Researcher: A tyrosine sits at the end of a helix in this site, amid hydrophobic and acidic side chains. It belongs to our target, a DUF4911 domain-containing protein from Negativicutes, possibly just one domain of it.

The target sequence is MNEIIKLKISPKNINFFNRIMEGYEYLGVVTTLDKNAGILIISTTKDFYEDVLGIVENMPIPVIRIKSS

The starting binder, a nanobody, is QVQLVESGGGLVQAGGSLRLSCAASGFTFSRAGMHWYRQAPGKEREWVAAIVGPRGTIHYADSVKGRFTISRDNAKNTVYLQMNSLKPEDTAVYYCNVVALRGRGRAKRYWGQGTQVTVSS

A model of the two together, with the target as the first chain:
Amino acid sequence: MNEIIKLKISPKNINFFNRIMEGYEYLGVVTTLDKNAGILIISTTKDFYEDVLGIVENMPIPVIRIKSS
Amino acid sequence: QVQLVESGGGLVQAGGSLRLSCAASGFTFSRAGMHWYRQAPGKEREWVAAIVGPRGTIHYADSVKGRFTISRDNAKNTVYLQMNSLKPEDTAVYYCNVVALRGRGRAKRYWGQGTQVTVSS
């Protein structure tokens, strides 16, 4: 089962975010949904969900988690 | 228990070099993202460099690129920061930081106690 984390970051930080998440590619896959709005998702598994949340919450850039409706 | 211990700080003249070490324990070192931060007096903590994941993907802040080199030794659970061409504005307490992957529960951020770097003009 895939778990989804939806995020908003400044568009200027998308490359940095993707490069950091590349180092963690074994935990999940990042997809850019809206490059201009800085909307991204991370697709992960239940087993890695809390690890991915911890990484995202501790990025050296501002990251806002968006709740899906 | 996660522990991070920085060392290698000191007083150095501008143009000089220092090598910082961060000895780590209590987590799976080779899979983690290790970061260096610094904080100058009266300023906010600033990100400096990262080495991330099993591939060891490296990133630097623009202010240190070309002068600082991050590396790690997975056998010794140690991250290094080689600082060359030091400037007075590099004066700060340098911290290493990890988000330790626990396998269960929320991954947590841990900080070391820091090591002082002072660059005199």

How do they fit together?

Modeller: Every structure and outcome here is computed, with predicted complexes judged at their interface, so nothing is measured. Numbering runs sequentially along each chain, without an antibody scheme. That tyrosine, target Tyr24, meets the binder's CDR1 and CDR2 loops. Binder framework residues His35 and Trp47 rest on target Pro60, while CDR3 lies along the target helix spanning Glu50 to Asn58. Each step is compared with the working design, the best so far.

Researcher: The first step is Arg109Gln, in CDR3. The arginine lies against target Asn58 and hydrogen-bonds to it. Is the mutation likely to make the binder stickier?

Modeller: No, likely less sticky, so we keep the starting design. The variant has no reliable placement on the target. Glutamine can form hydrogen bonds, but it is shorter and uncharged, and may not reach Asn58 in the same way.

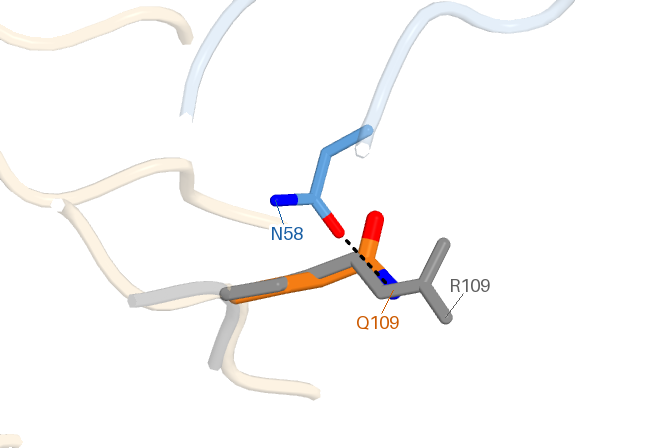
Arg109Gln beside target Asn58, with the old side chain in gray, the new one in orange and target residues in blue. Dashes in these pictures mark polar contacts in a single prediction; the discussion ignores those that don't recur across predictions.

Researcher: In CDR2, Val52 sits against target Gly23 and Tyr24. Does Val52Ile make the association less stable?

Modeller: No, predicted stability is about the same, and the working design stays. Isoleucine keeps those contacts and also reaches target Ile20. The extra carbon seems to fit this hydrophobic patch, without a clear benefit here.

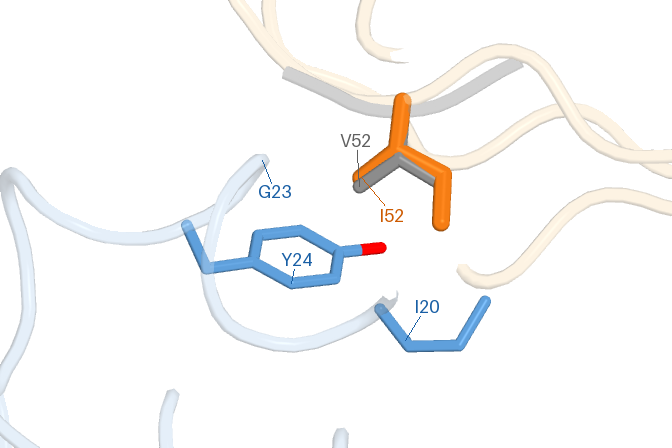
Val52Ile with target Ile20, Gly23 and Tyr24.

Researcher: Thr57, also in CDR2, only grazes target Arg19 and Gly23. If we make Thr57Ser, do we lose affinity?

Modeller: No, we are predicted to gain it, and this becomes the working design. Serine grazes the same residues, so its own contacts don't explain the gain. Elsewhere, binder Arg55 now rests on target Glu25, and binder Leu101 on target Leu27. Removing a methyl group may let the binder settle a little differently.

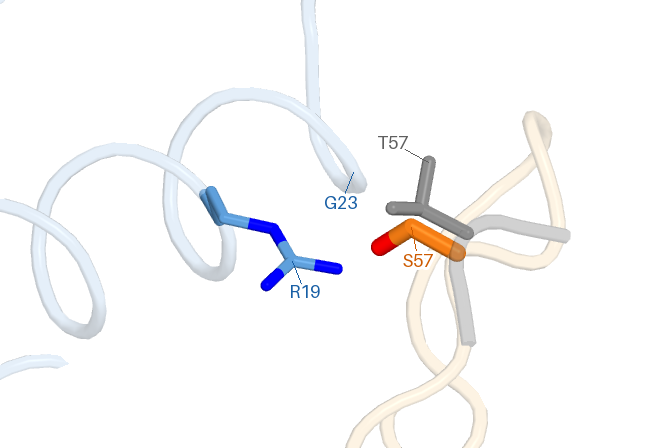
Thr57Ser near target Arg19 and Gly23.

Researcher: With Ser57 in place, Val52 touches target Ile20, Gly23 and Tyr24. Is Val52Ile likely to make this binder stickier?

Modeller: Yes, likely stickier, and we carry it forward. Isoleucine has the same neighbours as valine, but may fill the space between them more snugly. Since it made no clear difference earlier, its value may depend on the surrounding residues.

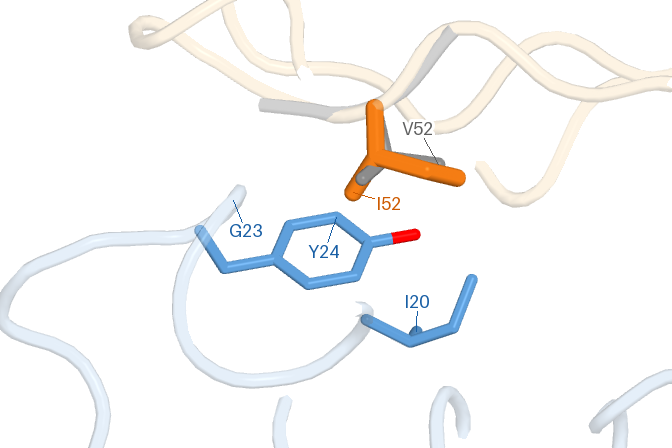
Val52Ile against target Ile20, Gly23 and Tyr24.

Researcher: Arg109 still touches and hydrogen-bonds to target Asn58. Does Arg109Gln make the association less stable now?

Modeller: Yes, the predicted association becomes much less stable, so arginine stays. The variant finds no dependable binding position. The CDR2 changes apparently cannot make up for what arginine supplies in CDR3.

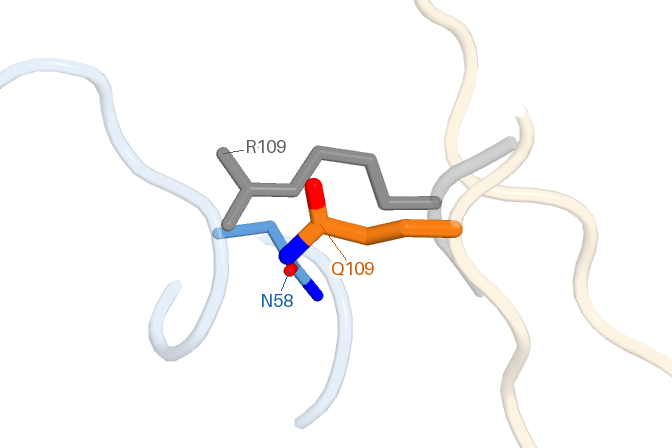
Arg109Gln near target Asn58, with the variant laid onto the earlier design's pose.

Researcher: Thr28, in CDR1, has no steady contact with the target, while Arg109 holds target Asn58. If we make Thr28Asp + Arg109Gln, do we lose affinity?

Modeller: Yes, predicted affinity falls sharply, and neither mutation is kept. Where this variant would sit is uncertain. Arg109Gln alone does similar damage, so we can say only that Thr28Asp doesn't rescue it.

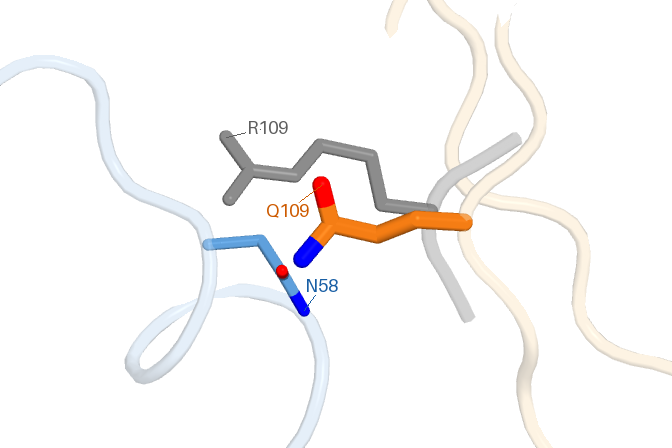
Arg109Gln from this pair near target Asn58, with the variant laid onto the earlier design's pose.

Researcher: In CDR3, Val99 rests on target Ile55, and Arg104 has no consistent partner. Is Val99Ile + Arg104Gly likely to make the binder stickier?

Modeller: No, likely far less sticky, and the working design stands. No trustworthy arrangement emerges. Isoleucine might crowd the contact with Ile55, or glycine might loosen the loop while removing a positive charge. This step cannot separate the two.

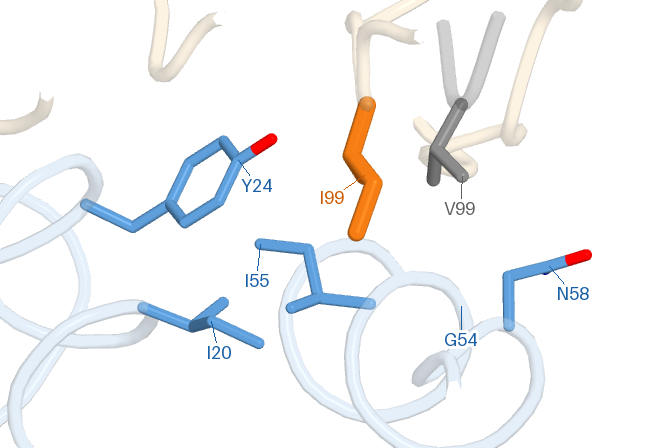
Val99Ile among target Ile20, Tyr24, Gly54, Ile55 and Asn58.

Researcher: Arg55, in CDR2, lies against target Gly23 and Glu25, with a hydrogen bond from its backbone to that of Gly23. Gly105, in CDR3, just brushes target Glu50 and Asp51. Does Arg55Lys + Gly105Lys make the association less stable?

Modeller: No, the association is predicted to become more stable, and both mutations enter the working design. Lys55 only skims Glu25, and Lys105 only skims Glu50 and Asp51. However, binder Arg104 gains a salt bridge with target Asp47, and binder Arg106 settles against target Glu57. Extra positive charge plausibly suits this acidic stretch, though neither mutation can be credited alone.

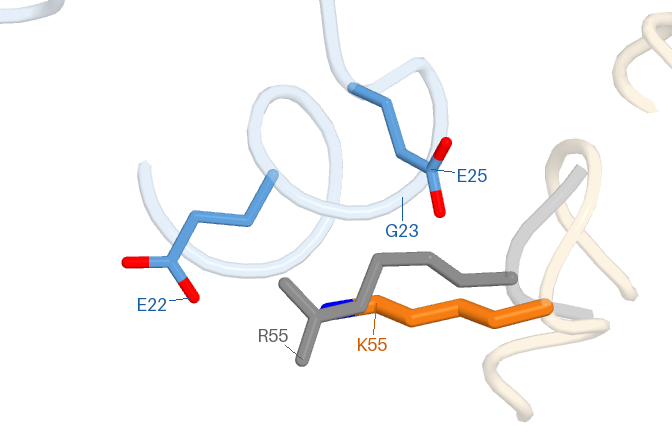
Arg55Lys from this pair, near target Glu22, Gly23 and Glu25.

Researcher: Arg109 now lies against target Asn58 and hydrogen-bonds to its backbone as well as its side chain. If we make Arg109Gln here, do we lose affinity?

Modeller: Yes, predicted affinity falls steeply, so we leave it out. The variant's position is again unresolved. Arginine's long side chain ends in a broad hydrogen-bond donor group, which can probably span Asn58 in a way that glutamine's amide cannot.

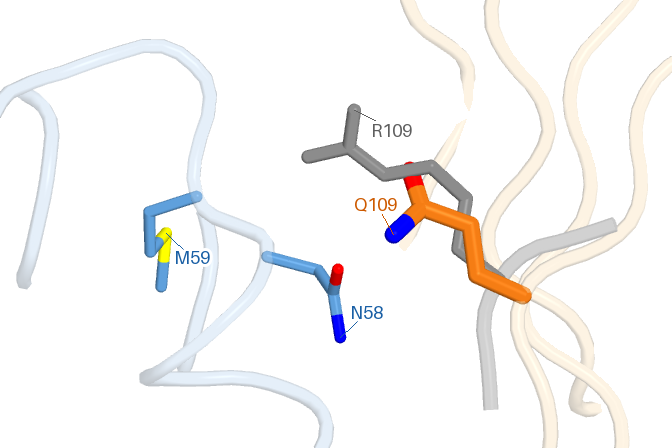
Arg109Gln near target Asn58 and Met59, with the variant laid onto the earlier design's pose.

Researcher: Val99 still contacts target Ile55. Is Val99Ile by itself likely to make the binder stickier?

Modeller: No, likely much less sticky, and valine stays. The complex cannot be modelled with confidence, even with Arg104 intact. I infer that space beside Ile55 is tight: the added carbon that helps at binder position 52 seems too much here.

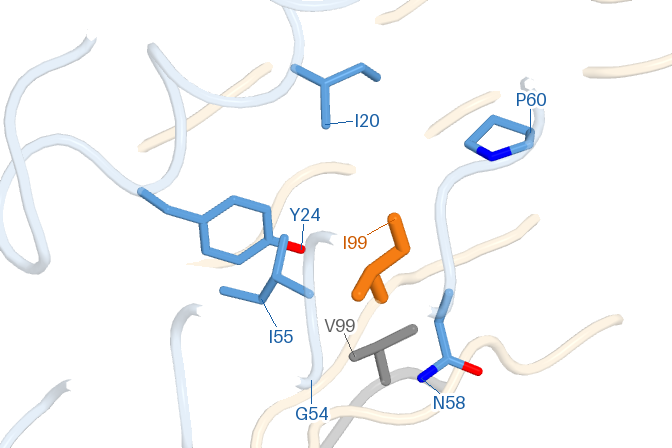
Val99Ile among target Ile20, Tyr24, Gly54, Ile55, Asn58 and Pro60.

Researcher: Arg109 offers target Asn58 both close contact and hydrogen bonds. Does Arg109Ile make the association less stable?

Modeller: Yes, far less stable in the prediction, and it is dropped. The binder has no well-defined position. Isoleucine's side chain offers neither hydrogen bonds nor charge, which probably makes it a poor partner for this polar spot.

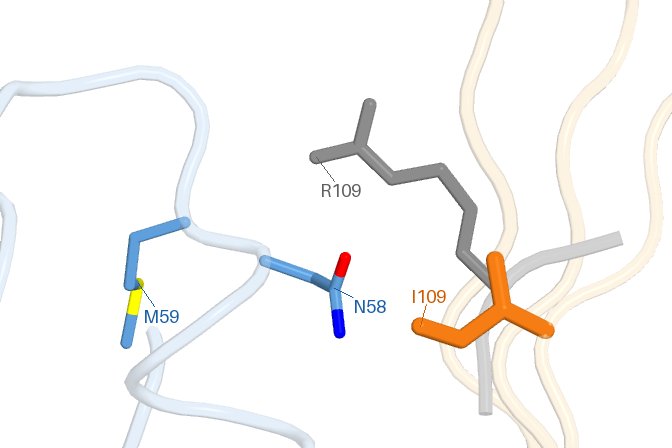
Arg109Ile near target Asn58 and Met59, with the variant laid onto the earlier design's pose.

Researcher: Ile52 nestles against target Ile20, Gly23 and Tyr24. If we make Ile52Gly, do we lose affinity?

Modeller: Yes, the predicted loss is large, so isoleucine remains. No convincing complex appears. Glycine has no side chain to cover that hydrophobic patch, and may also make CDR2 floppier.

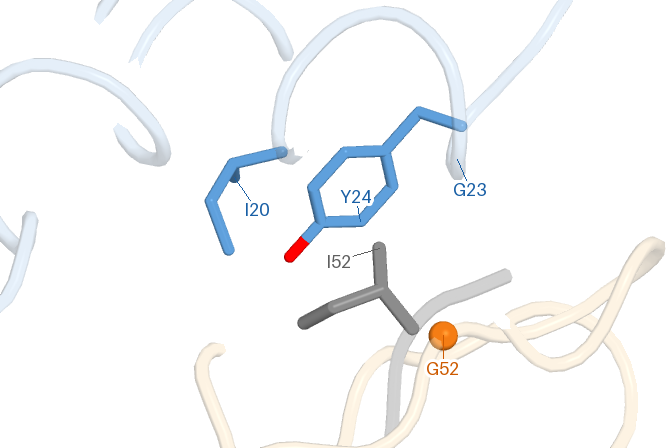
Ile52Gly by target Ile20, Gly23 and Tyr24, with the variant laid onto the earlier design's pose.

Researcher: Back at Arg109, with its hydrogen bonds to target Asn58, is Arg109Phe likely to make the binder stickier?

Modeller: No, likely far less sticky, and we keep arginine. The variant cannot be placed reliably. Phenylalanine is large and has a flat face, as arginine does, so bulk seems insufficient. Reach, hydrogen-bond donors and positive charge together would explain all the substitutions so far at this position.

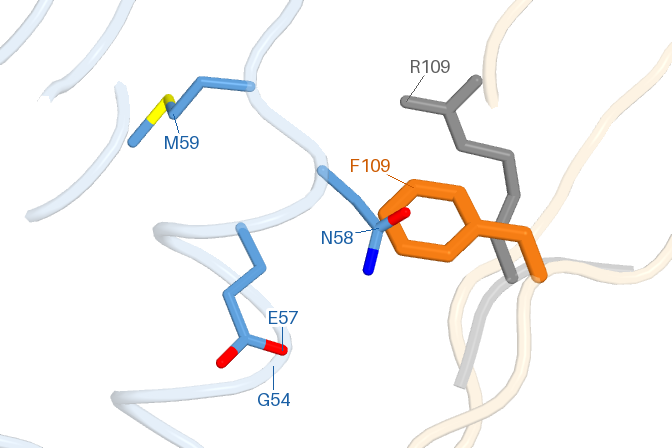
Arg109Phe near target Gly54, Glu57, Asn58 and Met59, with the variant laid onto the earlier design's pose.

Researcher: Does Ile52His, replacing the side chain that covers target Ile20, Gly23 and Tyr24, make the association less stable?

Modeller: Yes, the modelled association becomes much less stable, and the working design is unchanged. The binding arrangement is left in doubt. A rigid, polar ring probably fits this patch poorly. Taken with valine, isoleucine and glycine, that suggests a need for a branched hydrophobic side chain.

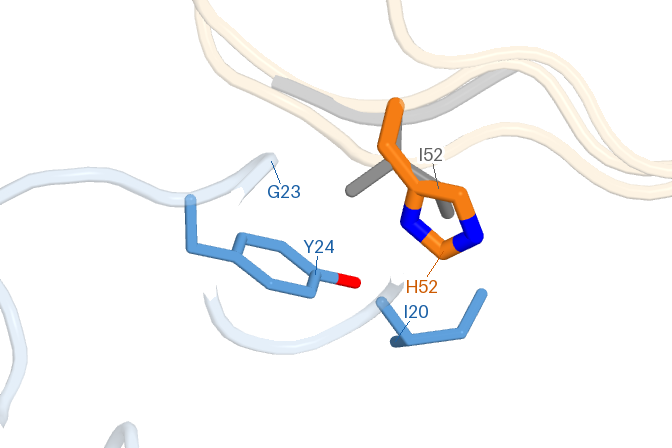
Ile52His by target Ile20, Gly23 and Tyr24, with the variant laid onto the earlier design's pose.

Researcher: Arg104 leans on target Asp47 and forms a salt bridge with it. If we make Arg104Lys, do we lose affinity?

Modeller: No, predicted affinity is about the same, and with no clear gain we retain arginine. Lysine loses the bridge and only brushes target Glu50. That particular pairing therefore looks dispensable, perhaps because a positive charge remains near the acidic surface.

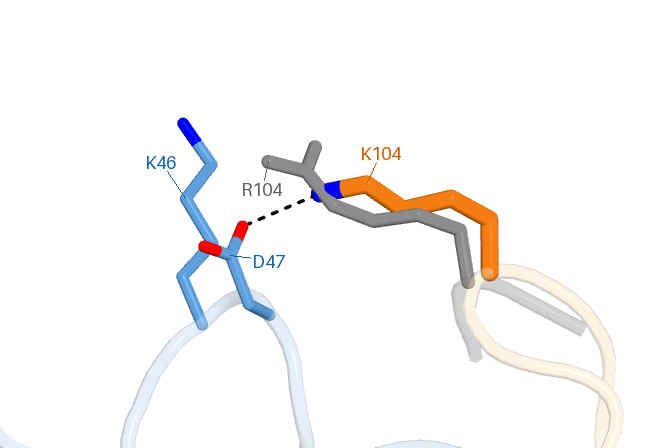
Arg104Lys near target Lys46 and Asp47.

Researcher: Ala107, in CDR3, sits against target Asp51 and Gly54, and its backbone hydrogen-bonds to that of target Glu50. Is Ala107Pro likely to make the binder stickier?

Modeller: No, likely far less sticky, so alanine stays. The variant takes up no dependable position. Proline has no backbone amide hydrogen and restricts how the chain bends, and either could disrupt this close approach to the helix.

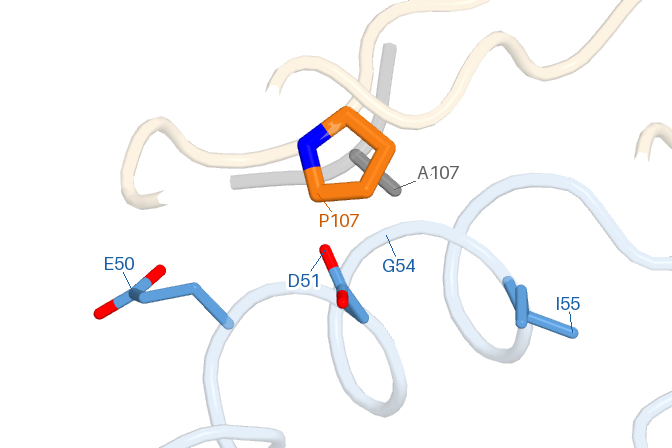
Ala107Pro beside target Glu50, Asp51, Gly54 and Ile55.

Researcher: Val99 contacts target Ile55, and Arg109 hydrogen-bonds to target Asn58. Does Val99Ile + Arg109Gln make the association less stable?

Modeller: Yes, it is predicted to be far less stable, and both are set aside. The placement is again unreliable. Each mutation is damaging alone, and nothing suggests that one compensates for the other.

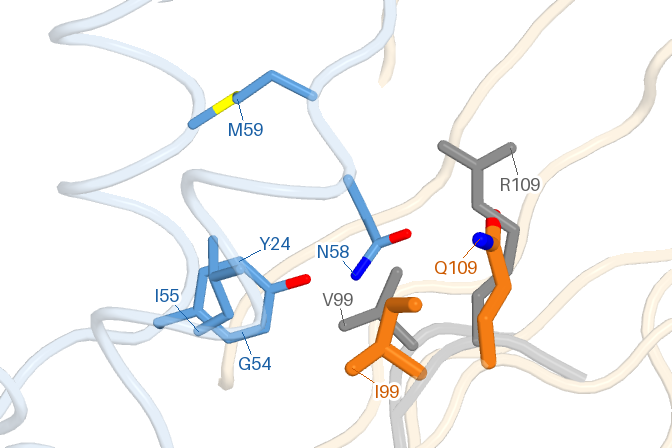
Val99Ile + Arg109Gln near target Tyr24, Gly54, Ile55, Asn58 and Met59, with the variant laid onto the earlier design's pose.

Researcher: Gly33, in CDR1, lightly touches target Tyr24. If we make Gly33Gln, do we lose affinity?

Modeller: Yes, predicted affinity drops heavily, and glycine is kept. No credible complex results. Such a light contact doesn't explain the loss, but there may be no room for a long side chain, or the loop may need glycine's flexibility.

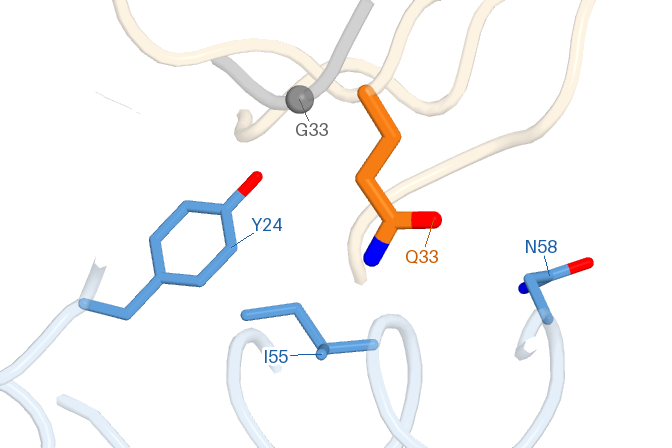
Gly33Gln near target Tyr24, Ile55 and Asn58.

Researcher: Which design comes out best overall?

Modeller: The one carrying Val52Ile + Arg55Lys + Thr57Ser + Gly105Lys. It is predicted to bind far better than the start, although confidence in its interface is only moderate.

Its sequence is QVQLVESGGGLVQAGGSLRLSCAASGFTFSRAGMHWYRQAPGKEREWVAAIIGPKGSIHYADSVKGRFTISRDNAKNTVYLQMNSLKPEDTAVYYCNVVALRGRKRAKRYWGQGTQVTVSS

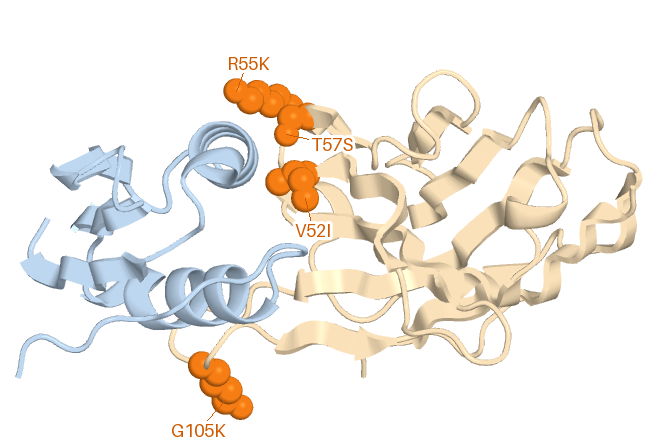
The whole final complex, with the target in pale blue, the binder in pale orange and side chains that differ from the start as orange spheres.

Researcher: So what does this target want from a binder?

Modeller: The predictions favor closely fitted cover for its hydrophobic surface. That means a branched side chain, preferably isoleucine, at binder position 52, against target Ile20, Gly23 and Tyr24, and valine at binder position 99, against target Ile55. Binder His35, Trp47, His59 and Leu101 extend that cover, collectively reaching target Phe16, Ile20, Tyr24, Ile55 and Pro60, though no step tests them.

Along the acidic helix, they favor a positively charged CDR3 lying close to the surface. Binder Arg109 hydrogen-bonds to target Asn58, and binder Ala107 meets the backbone of target Glu50. The backbones of binder Arg102 and Gly103 bond to target Asp51. Binder Arg106, also untested, forms salt bridges with target Glu50 and Glu57, despite the like charge of target Arg65 nearby. Binder position 104 takes arginine or lysine. At the margins, the predictions favor the smaller serine at binder position 57 and, as a pair, lysines at 55 and 105.

On the binder, they argue against glutamine, isoleucine or phenylalanine at 109, glycine or histidine at 52, extra bulk at 99 or 33, and proline at 107.